# Antibody variants against a VapC family toxin

The target was a type II toxin-antitoxin system VapC family toxin.

Target sequence: MILTPDASVLLKWILPGDDEQDTDAALALRDEAVAGILDLVVPQLWIYEVGNTLARRFPDDAEALLASLADFGLAEARLDSNWRRRAVSLSVTYEVAFYDAAYHAVALGLGGVFVTADERYVRRASRAGSISSLRLWRTR

Starting antibody Fv, numbered sequentially along each chain: VH: QVQLVQSGAEVKKPGASVKVSCKAFGYTFTSYGIHWVRQAPGQGLEWVGWIYIKKGRTRYAQKFQGRVTMTRDTSISTAYMELSRLRSDDTAVYYCARSPPTTARRYLDYWGQGTMVTVSS VL: DIQMTQSPSSVSASVGDRVTIACQASQSVFNLLNWYQQRPGKAPQLLIYKVSSLQSGVPSRFSGSGSGTDFTLTINSLQPEDFATYYCQQDMYNTATFGGGTKLEIK

This is the structural model for those sequences.
Amino acid sequence: MILTPDASVLLKWILPGDDEQDTDAALALRDEAVAGILDLVVPQLWIYEVGNTLARRFPDDAEALLASLADFGLAEARLDSNWRRRAVSLSVTYEVAFYDAAYHAVALGLGGVFVTADERYVRRASRAGSISSLRLWRTR
Amino acid sequence: QVQLVQSGAEVKKPGASVKVSCKAFGYTFTSYGIHWVRQAPGQGLEWVGWIYIKKGRTRYAQKFQGRVTMTRDTSISTAYMELSRLRSDDTAVYYCARSPPTTARRYLDYWGQGTMVTVSS
Amino acid sequence: DIQMTQSPSSVSASVGDRVTIACQASQSVFNLLNWYQQRPGKAPQLLIYKVSSLQSGVPSRFSGSGSGTDFTLTINSLQPEDFATYYCQQDMYNTATFGGGTKLEIK
Repeated sequence: MILTPDASVLLKWILPGDDEQDTDAALALRDEAVAGILDLVVPQLWIYEVGNTLARRFPDDAEALLASLADFGLAEARLDSNWRRRAVSLSVTYEVAFYDAAYHAVALGLGGVFVTADERYVRRASRAGSISSLRLWRTR
Repeated sequence: QVQLVQSGAEVKKPGASVKVSCKAFGYTFTSYGIHWVRQAPGQGLEWVGWIYIKKGRTRYAQKFQGRVTMTRDTSISTAYMELSRLRSDDTAVYYCARSPPTTARRYLDYWGQGTMVTVSS
Repeated sequence: DIQMTQSPSSVSASVGDRVTIACQASQSVFNLLNWYQQRPGKAPQLLIYKVSSLQSGVPSRFSGSGSGTDFTLTINSLQPEDFATYYCQQDMYNTATFGGGTKLEIK
């Protein structure tokens, strides 16, 4: 099964103590990937989004935290014309931020599931399919 | 420091089973995956399957489904591969190798010395 | 299961030559492609992981490139110890499928 976690999920792997429910769910998802239950695929721009957040909020630790996520070795989807078309369509149709739609577009193109802690995105774009909130995610 | 030491060579008849062991040294055994890869004489590498040591979860190549069982004993840091209903084309060197901890990556950073399994009538 | 195809199956070259080995996947493996070197009578050794990252102790004359389904290993200025068999291996889909190998021989 292919999953696309966004920055809200990835950051919870390295920033414990923010939100226990979401942190526990994110760590469980990471453990399932390590155990060979899940395949994780993200858009190549994931590191720019995560890096921006870390540099702004945790400047003293940002390099070390970013290195630990990079060392995980996430599979990175090519951002081609089909992805671009899907990402724009999602952002325009559901009135969601393009950076969030970028992850959703990867999942749609691969027949996977976009997993996010952003409940507002889920409410707005759930009709597009291939999406789940982090809290409701269940590995089948 | 990191080392995988495998059991010795085996000679088997068709229809028998073989169980190869792989003992790990120099690292936290339960944190890593162990893969089994075989190589018939003069041939390339063929992935047989893997086991996630911490939870005992296995995945086998489709070709070996129903004939291979991978297990581990964490008390002695040892992984096992058992291949049943042996045929002559199972003659190969069987390697164990480990994959990294705390990632979904399956690259094989350390390899055992290999165990020759010969299947002949 | 995913298939990995290497070409050529063998290549002859001289010390000092530049050699390029190709690997093709039957479906996208993204950036999760690794390379191994196997010397005669020895176990394989990890050479490159995640397309282009050199394993510790591997000389800089080795390099890797590619993405998706098409990947390349390049060896610049061949040394006598580089005459071996090379394998690509994908690590997506919770499997570890190898290519058929490329034997690098002295010309």

All complexes were modelled, and the binding outcomes drawn from them were predicted rather than measured.

## 1. Light-chain F30R

Light-chain Phe30, in CDR-L1, rested against target Val41, Ala75, Glu76, Ala77 and Leu110. The prediction for F30R was a large loss of affinity, and the starting design remained the running best. The variant could not be placed reliably on the target. A flexible, charged side chain was probably a poor substitute for an aromatic ring on this mostly nonpolar patch.

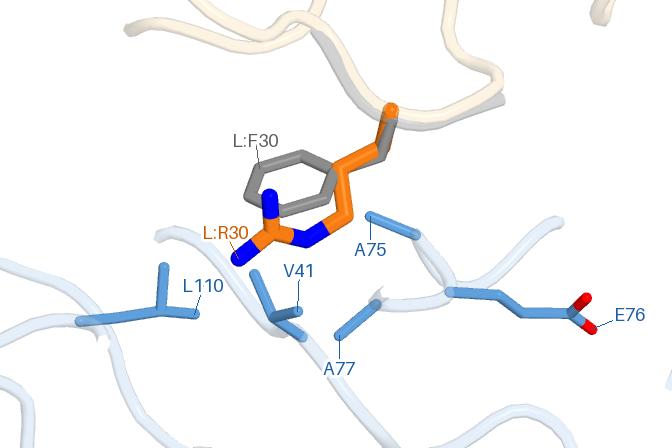
Light-chain F30R overlaid on the earlier pose, with the old side chain gray, the new one orange, and target Val41, Ala75, Glu76, Ala77 and Leu110 blue. Throughout, dashed lines are the polar contacts of just the one model drawn; the text counts only contacts that most of the models share.

## 2. Light-chain M92G

Light-chain Met92, in CDR-L3, lay against target Asp39 and Ala75. The sequence containing M92G was predicted to bind far more loosely and was dropped. Its binding geometry was uncertain. Glycine presumably left a gap in the packing and may also have loosened the loop.

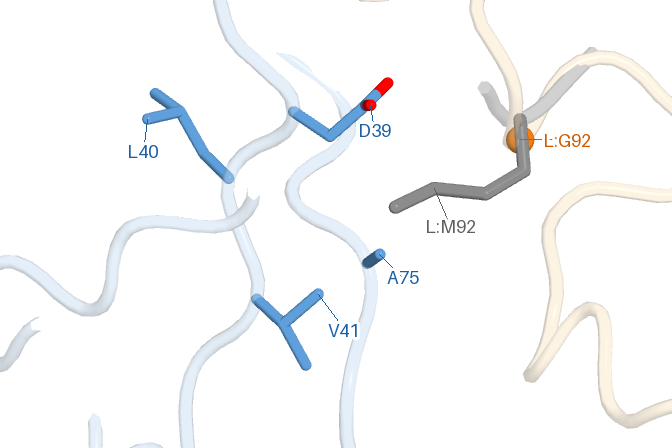
Light-chain M92G overlaid on the earlier pose, beside target Asp39, Leu40, Val41 and Ala75.

## 3. Heavy-chain R105G

Heavy-chain Arg105, in CDR-H3, leaned on target Gly73. After R105G, the antibody was expected to bind much more weakly, so the edit was not kept. No dependable pose emerged. Loss of the contact, added loop flexibility or both could have been responsible.

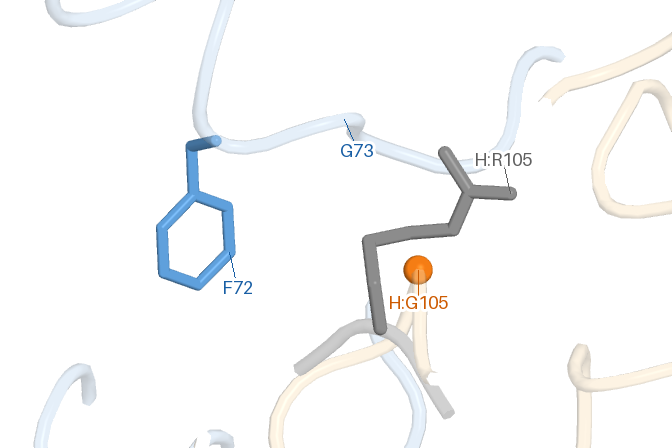
Heavy-chain R105G overlaid on the earlier pose, beside target Phe72 and Gly73.

## 4. Light-chain Y93F

Light-chain Tyr93, in CDR-L3, hydrogen-bonded through its backbone to target Asp39. For Y93F, the predicted outcome was a gain of affinity, and the variant became the running best. Phenylalanine made the same backbone bond, so the contacts did not explain the gain. The tyrosine hydroxyl was apparently dispensable.

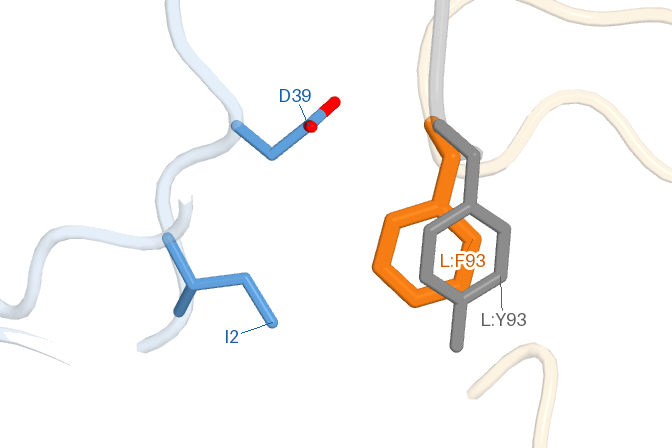
Light-chain Y93F with target Ile2 and Asp39.

## 5. Heavy-chain G33Y

Heavy-chain Gly33, in CDR-H1, had no consistent contact with the target. G33Y made for a much worse predicted binder and was discarded. The tyrosine hydrogen-bonded to the backbone of target Val34. However, heavy-chain Ala104 lost its packing against target Ala33 and Phe72, and heavy-chain Arg105 lost a hydrogen bond to the target Gly73 backbone. The added bulk probably displaced CDR-H3.

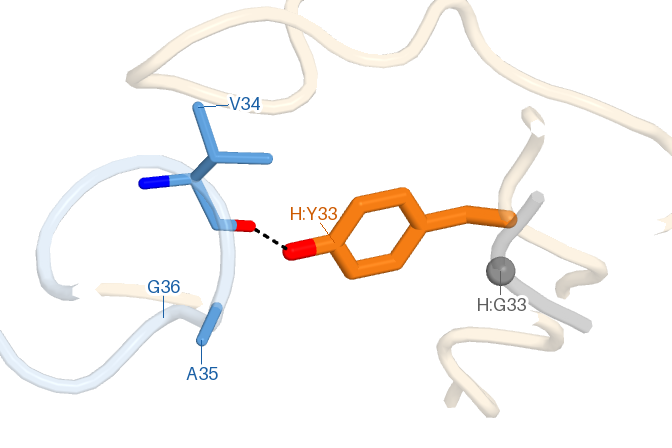
Heavy-chain G33Y with target Val34, Ala35 and Gly36.

## 6. Heavy-chain R105H and light-chain N31Q

Heavy-chain Arg105 touched target Gly73, and light-chain Asn31, in CDR-L1, touched target Glu76, each hydrogen-bonding to its partner's backbone. The computed outcome of R105H with N31Q was a large loss of binding, and neither edit was retained. The complex was too uncertain to assign new contacts. Both hydrogen bonds may have been sensitive to side-chain reach, but the two effects could not be separated.

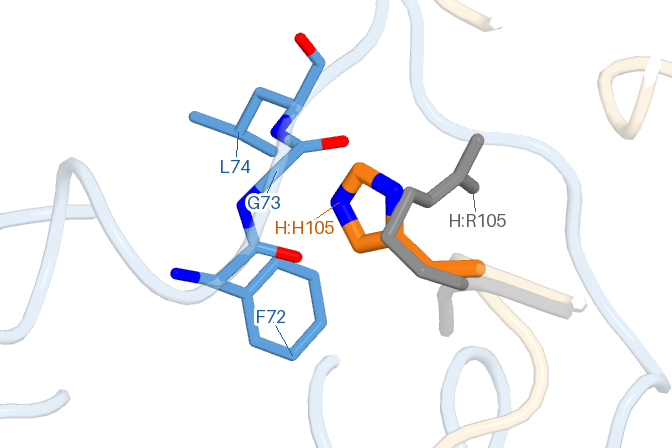
Heavy-chain R105H overlaid on the earlier pose, beside target Phe72, Gly73 and Leu74.

## 7. Light-chain L32V

Light-chain Leu32, in CDR-L1, sat against target Ala75. The prediction for L32V was a gain in affinity, and the edit joined Y93F in the running best. Valine touched the same residue, so the contacts offered no clear cause. Its shorter, less flexible side chain may have fitted this site more easily.

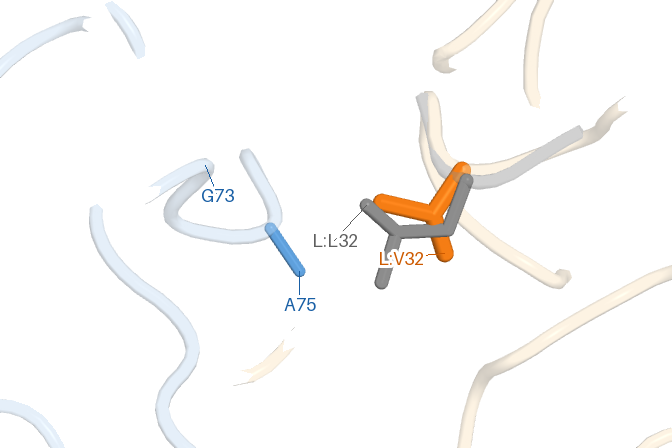
Light-chain L32V with target Gly73 and Ala75.

## 8. Heavy-chain T102V

Heavy-chain Thr102, in CDR-H3, only grazed target Val34 and Phe72. The sequence containing T102V was predicted to bind about as tightly as the running best, which stayed in place. Valine made the same marginal contacts. Exchanging a hydroxyl for a methyl group probably mattered little at so lightly engaged a position.

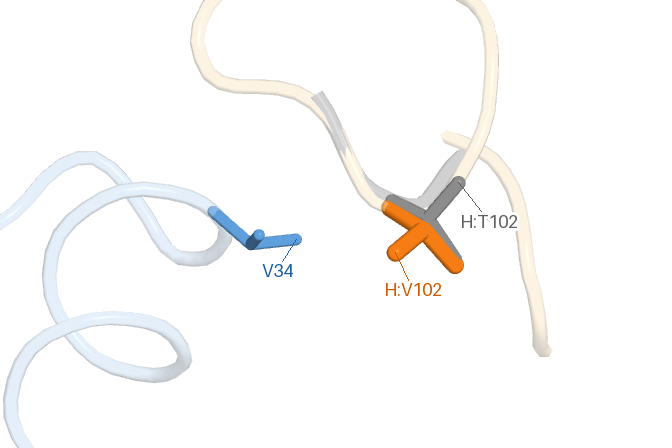
Heavy-chain T102V with target Val34.

## 9. Heavy-chain Y52W and light-chain F93K

Heavy-chain Tyr52, in CDR-H2, covered target Val34 and Ala35, while the backbone of light-chain Phe93 hydrogen-bonded to target Asp39. After Y52W and F93K, the antibody was expected to bind far more loosely, and both edits were dropped.

Tryptophan extended the packing to target Asp31. Salt bridges formed from light-chain Lys93 to target Asp39 and from heavy-chain Lys55 to target Asp31. Meanwhile, heavy-chain Arg57 left target Ile37, and heavy-chain Arg106 lost its bond to the target Ala33 backbone. The new charge pairs may not have repaid these losses and the cost of shedding water, although neither edit could be blamed alone.

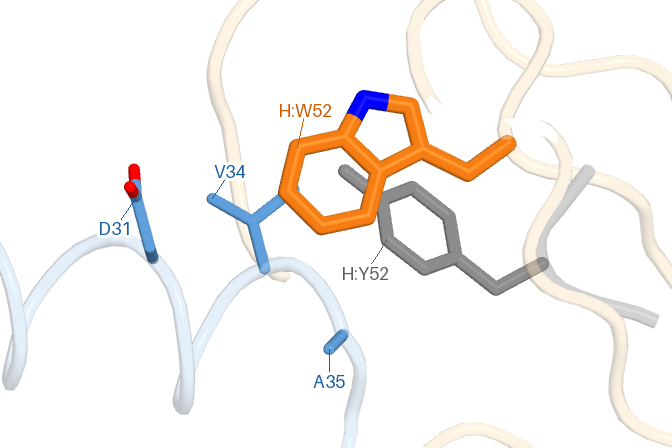
Heavy-chain Y52W with target Asp31, Val34 and Ala35.

## 10. Heavy-chain R57N and light-chain N94G

Heavy-chain Arg57, in CDR-H2, hydrogen-bonded to the target Gly36 backbone and lay against target Ile37. Light-chain Asn94, in CDR-L3, touched the same glycine and bonded to its backbone, while its own backbone bonded to target Asp39. For R57N with N94G, the predicted outcome was a large loss of affinity, leaving the running best unchanged.

Heavy-chain Asn57 touched target Ala35 and bonded to its backbone, whereas light-chain Gly94 merely brushed target Asp39. CDR-H3 contacts also shifted, and light-chain Met92 parted from target Asp39. Losing the hydrogen bonds of light-chain Asn94 was a plausible cause, though this variant did not isolate it.

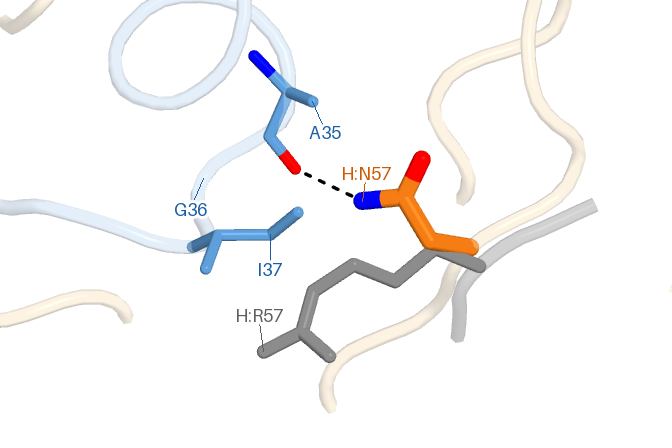
Heavy-chain R57N with target Ala35, Gly36 and Ile37.

## 11. Heavy-chain Y52F

Heavy-chain Tyr52 rested on Val34 and Ala35 at the end of a target helix. Y52F made for a worse predicted binder and was not kept. Phenylalanine preserved both contacts, leaving the loss unexplained. The hydroxyl may have helped to position the ring or its loop.

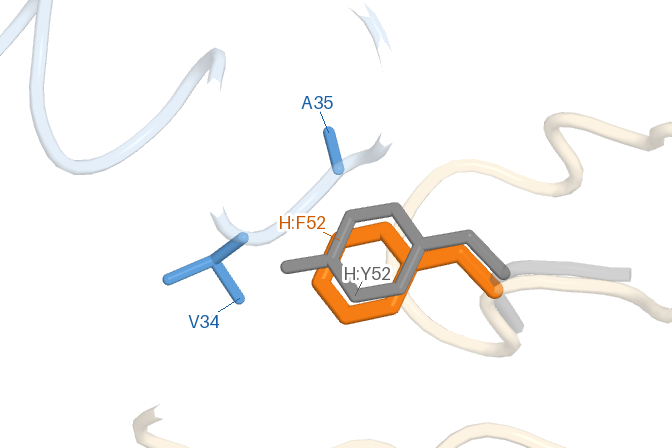
Heavy-chain Y52F with target Val34 and Ala35.

## 12. Light-chain N94Y

Light-chain Asn94 linked target Gly36 and Asp39 through hydrogen bonds. The computed outcome of N94Y was a large loss of binding, and asparagine was retained. Tyrosine bonded to the backbones of target Met1 and Ile37 and lay along target Gly36 to Asp39, but the original hydrogen bonds disappeared. Broader contact apparently could not replace the fit of the compact amide.

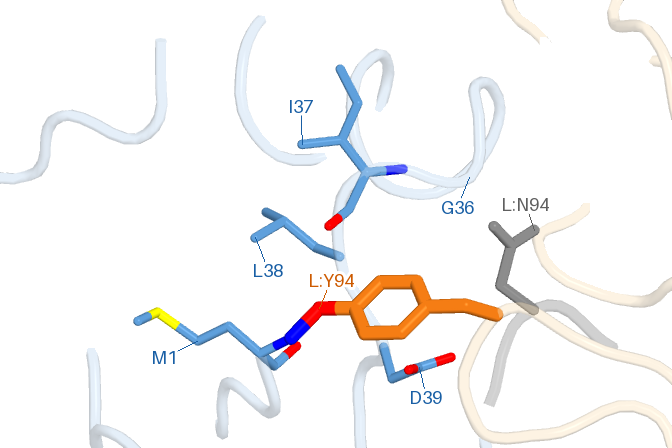
Light-chain N94Y with target Met1 and Gly36 to Asp39.

## 13. Heavy-chain R57N and R105N

Heavy-chain Arg57 bonded to the target Gly36 backbone and touched target Ile37, while heavy-chain Arg105 touched target Gly73 and bonded to its backbone. The prediction for R57N with R105N was a gain in affinity, and both edits entered the running best.

Heavy-chain Asn57 bonded to the target Ala35 backbone, and heavy-chain Asn105 only skimmed target Gly73. Heavy-chain Thr102 settled against target Phe72, and heavy-chain Thr103 against target Trp13 and Ala33. This packing may have outweighed the contacts lost by heavy-chain Ala104, heavy-chain Arg106 and light-chain Met92 with target Phe72, Val34 and Asp39, respectively. The same threonine contacts had appeared in variant 10, which shared R57N, but neither edit was tested alone.

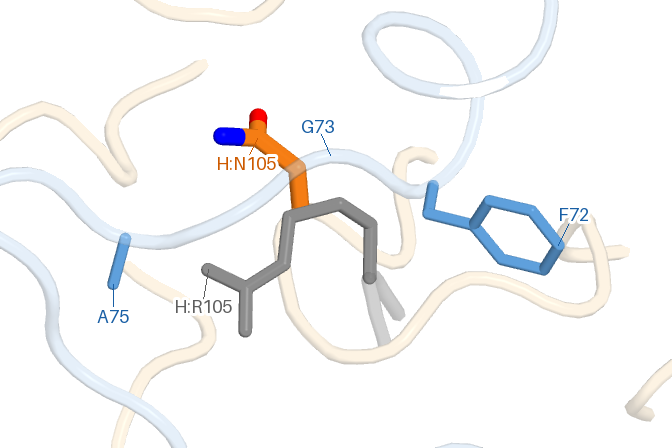
Heavy-chain R105N with target Phe72, Gly73 and Ala75.

## 14. Heavy-chain T102G and A104M

Heavy-chain Thr102 now rested on target Phe72, while heavy-chain Ala104 lay at the fringe of target Phe72, Gly73 and Ala75. The sequence containing T102G and A104M was predicted to bind far more loosely and was set aside.

Glycine kept only faint contacts. Methionine reached target Ala33, Asp39, Leu40 and Phe72, forming a backbone-to-backbone bond with the last, and heavy-chain Asn105 and Arg106 also gained hydrogen bonds. However, heavy-chain Thr103 lost target Trp13, Ala33 and Leu40. Methionine may have crowded it out, or glycine may have slackened the loop.

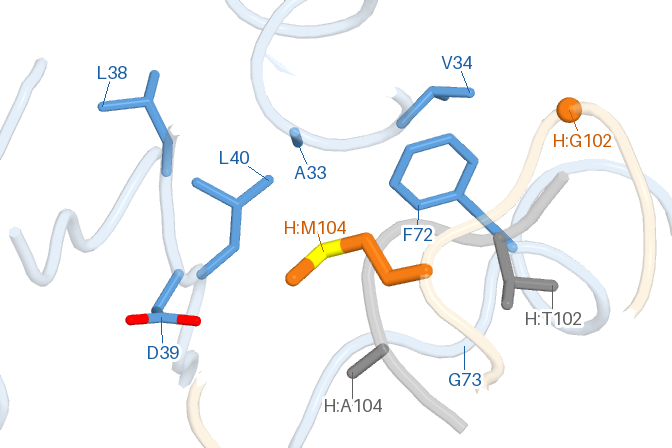
Heavy-chain T102G and A104M with target residues including Ala33, Asp39, Leu40 and Phe72.

## 15. Heavy-chain T103S

Heavy-chain Thr103, in CDR-H3, nestled among target Trp13, Ala33, Leu40 and Phe72, bonding to the backbone of the last through both its backbone and its hydroxyl. After T103S, the antibody was expected to bind more loosely, so threonine stayed. Serine lost target Trp13, and its hydroxyl bond moved to the target Gly73 backbone, although heavy-chain Arg106 regained its bond to target Val34. The threonine methyl group probably both filled nonpolar space and oriented the hydroxyl.

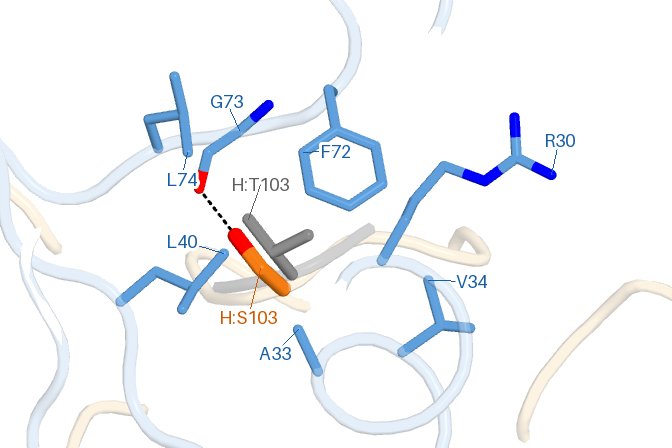
Heavy-chain T103S with target residues including Ala33, Leu40, Phe72 and Gly73.

## 16. Heavy-chain T103K

Heavy-chain Thr103 occupied the same nonpolar site, hydrogen-bonded to the target Phe72 backbone. For T103K, the predicted outcome was a large loss of affinity, and the edit was rejected. Lysine formed a salt bridge with target Asp71 and still touched target Phe72, but gave up the threonine's other packing and its hydrogen bonds. Heavy-chain Ala104 engaged target Phe72 as heavy-chain Thr102 withdrew. The long, charged side chain probably could not be accommodated where threonine had been.

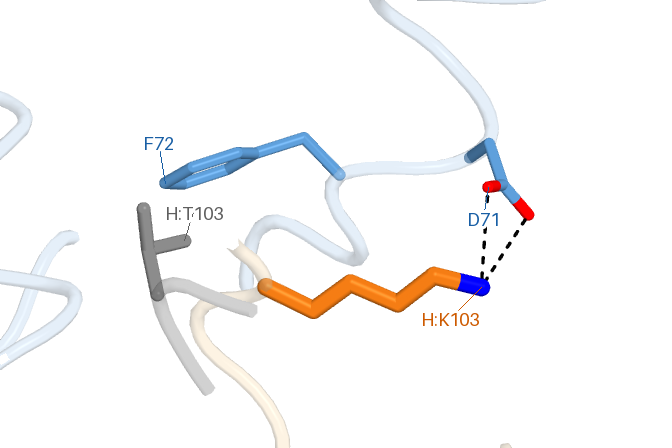
Heavy-chain T103K with target Asp71 and Phe72, the earlier antibody overlaid on the new pose.

## Final design and target preferences

The overall best was variant 13, carrying light-chain L32V and Y93F with heavy-chain R57N and R105N. It was predicted to bind far better than the starting design, and its interface was modelled with confidence.

Final sequence: VH: QVQLVQSGAEVKKPGASVKVSCKAFGYTFTSYGIHWVRQAPGQGLEWVGWIYIKKGNTRYAQKFQGRVTMTRDTSISTAYMELSRLRSDDTAVYYCARSPPTTANRYLDYWGQGTMVTVSS VL: DIQMTQSPSSVSASVGDRVTIACQASQSVFNVLNWYQQRPGKAPQLLIYKVSSLQSGVPSRFSGSGSGTDFTLTINSLQPEDFATYYCQQDMFNTATFGGGTKLEIK

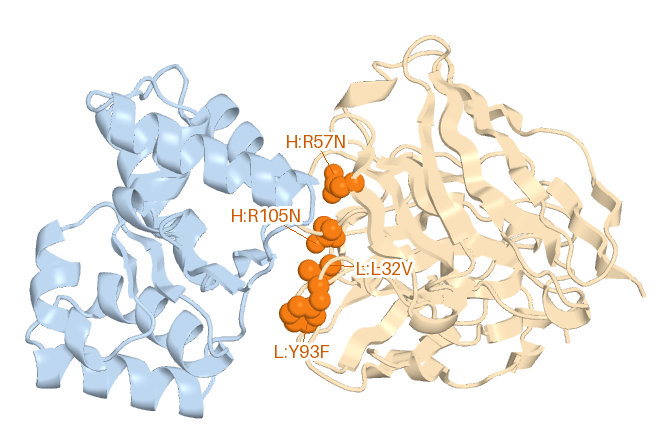
The final complex, with the target pale blue, the antibody pale orange, and side chains differing from the start as orange spheres.

On the light chain, the predictions favored aromatic Phe30 on the nonpolar patch around target Val41 and Leu110, with compact Val32 and nonpolar Met92 against target Ala75. They preferred phenylalanine to tyrosine at light-chain position 93, which finally lay against target Ile2 and Asp39. The short amides of light-chain Asn94 and, less certainly, Asn31 suited the target's loop backbone.

On the heavy chain, they favored Thr103, which combined packing near target Trp13 with hydrogen bonds to the target Phe72 backbone. They also favored Tyr52 with its hydroxyl intact, and asparagines at positions 57 and 105 taken together.

The predictions disfavored bulky rings at heavy-chain position 33 and light-chain position 94, glycine at light-chain position 92 and heavy-chain position 105, and long, positively charged residues at light-chain position 30 and heavy-chain position 103. Overall, they favored closely fitting nonpolar groups and short polar side chains directed at the target backbone over salt bridges or bulk gained at the expense of that fit.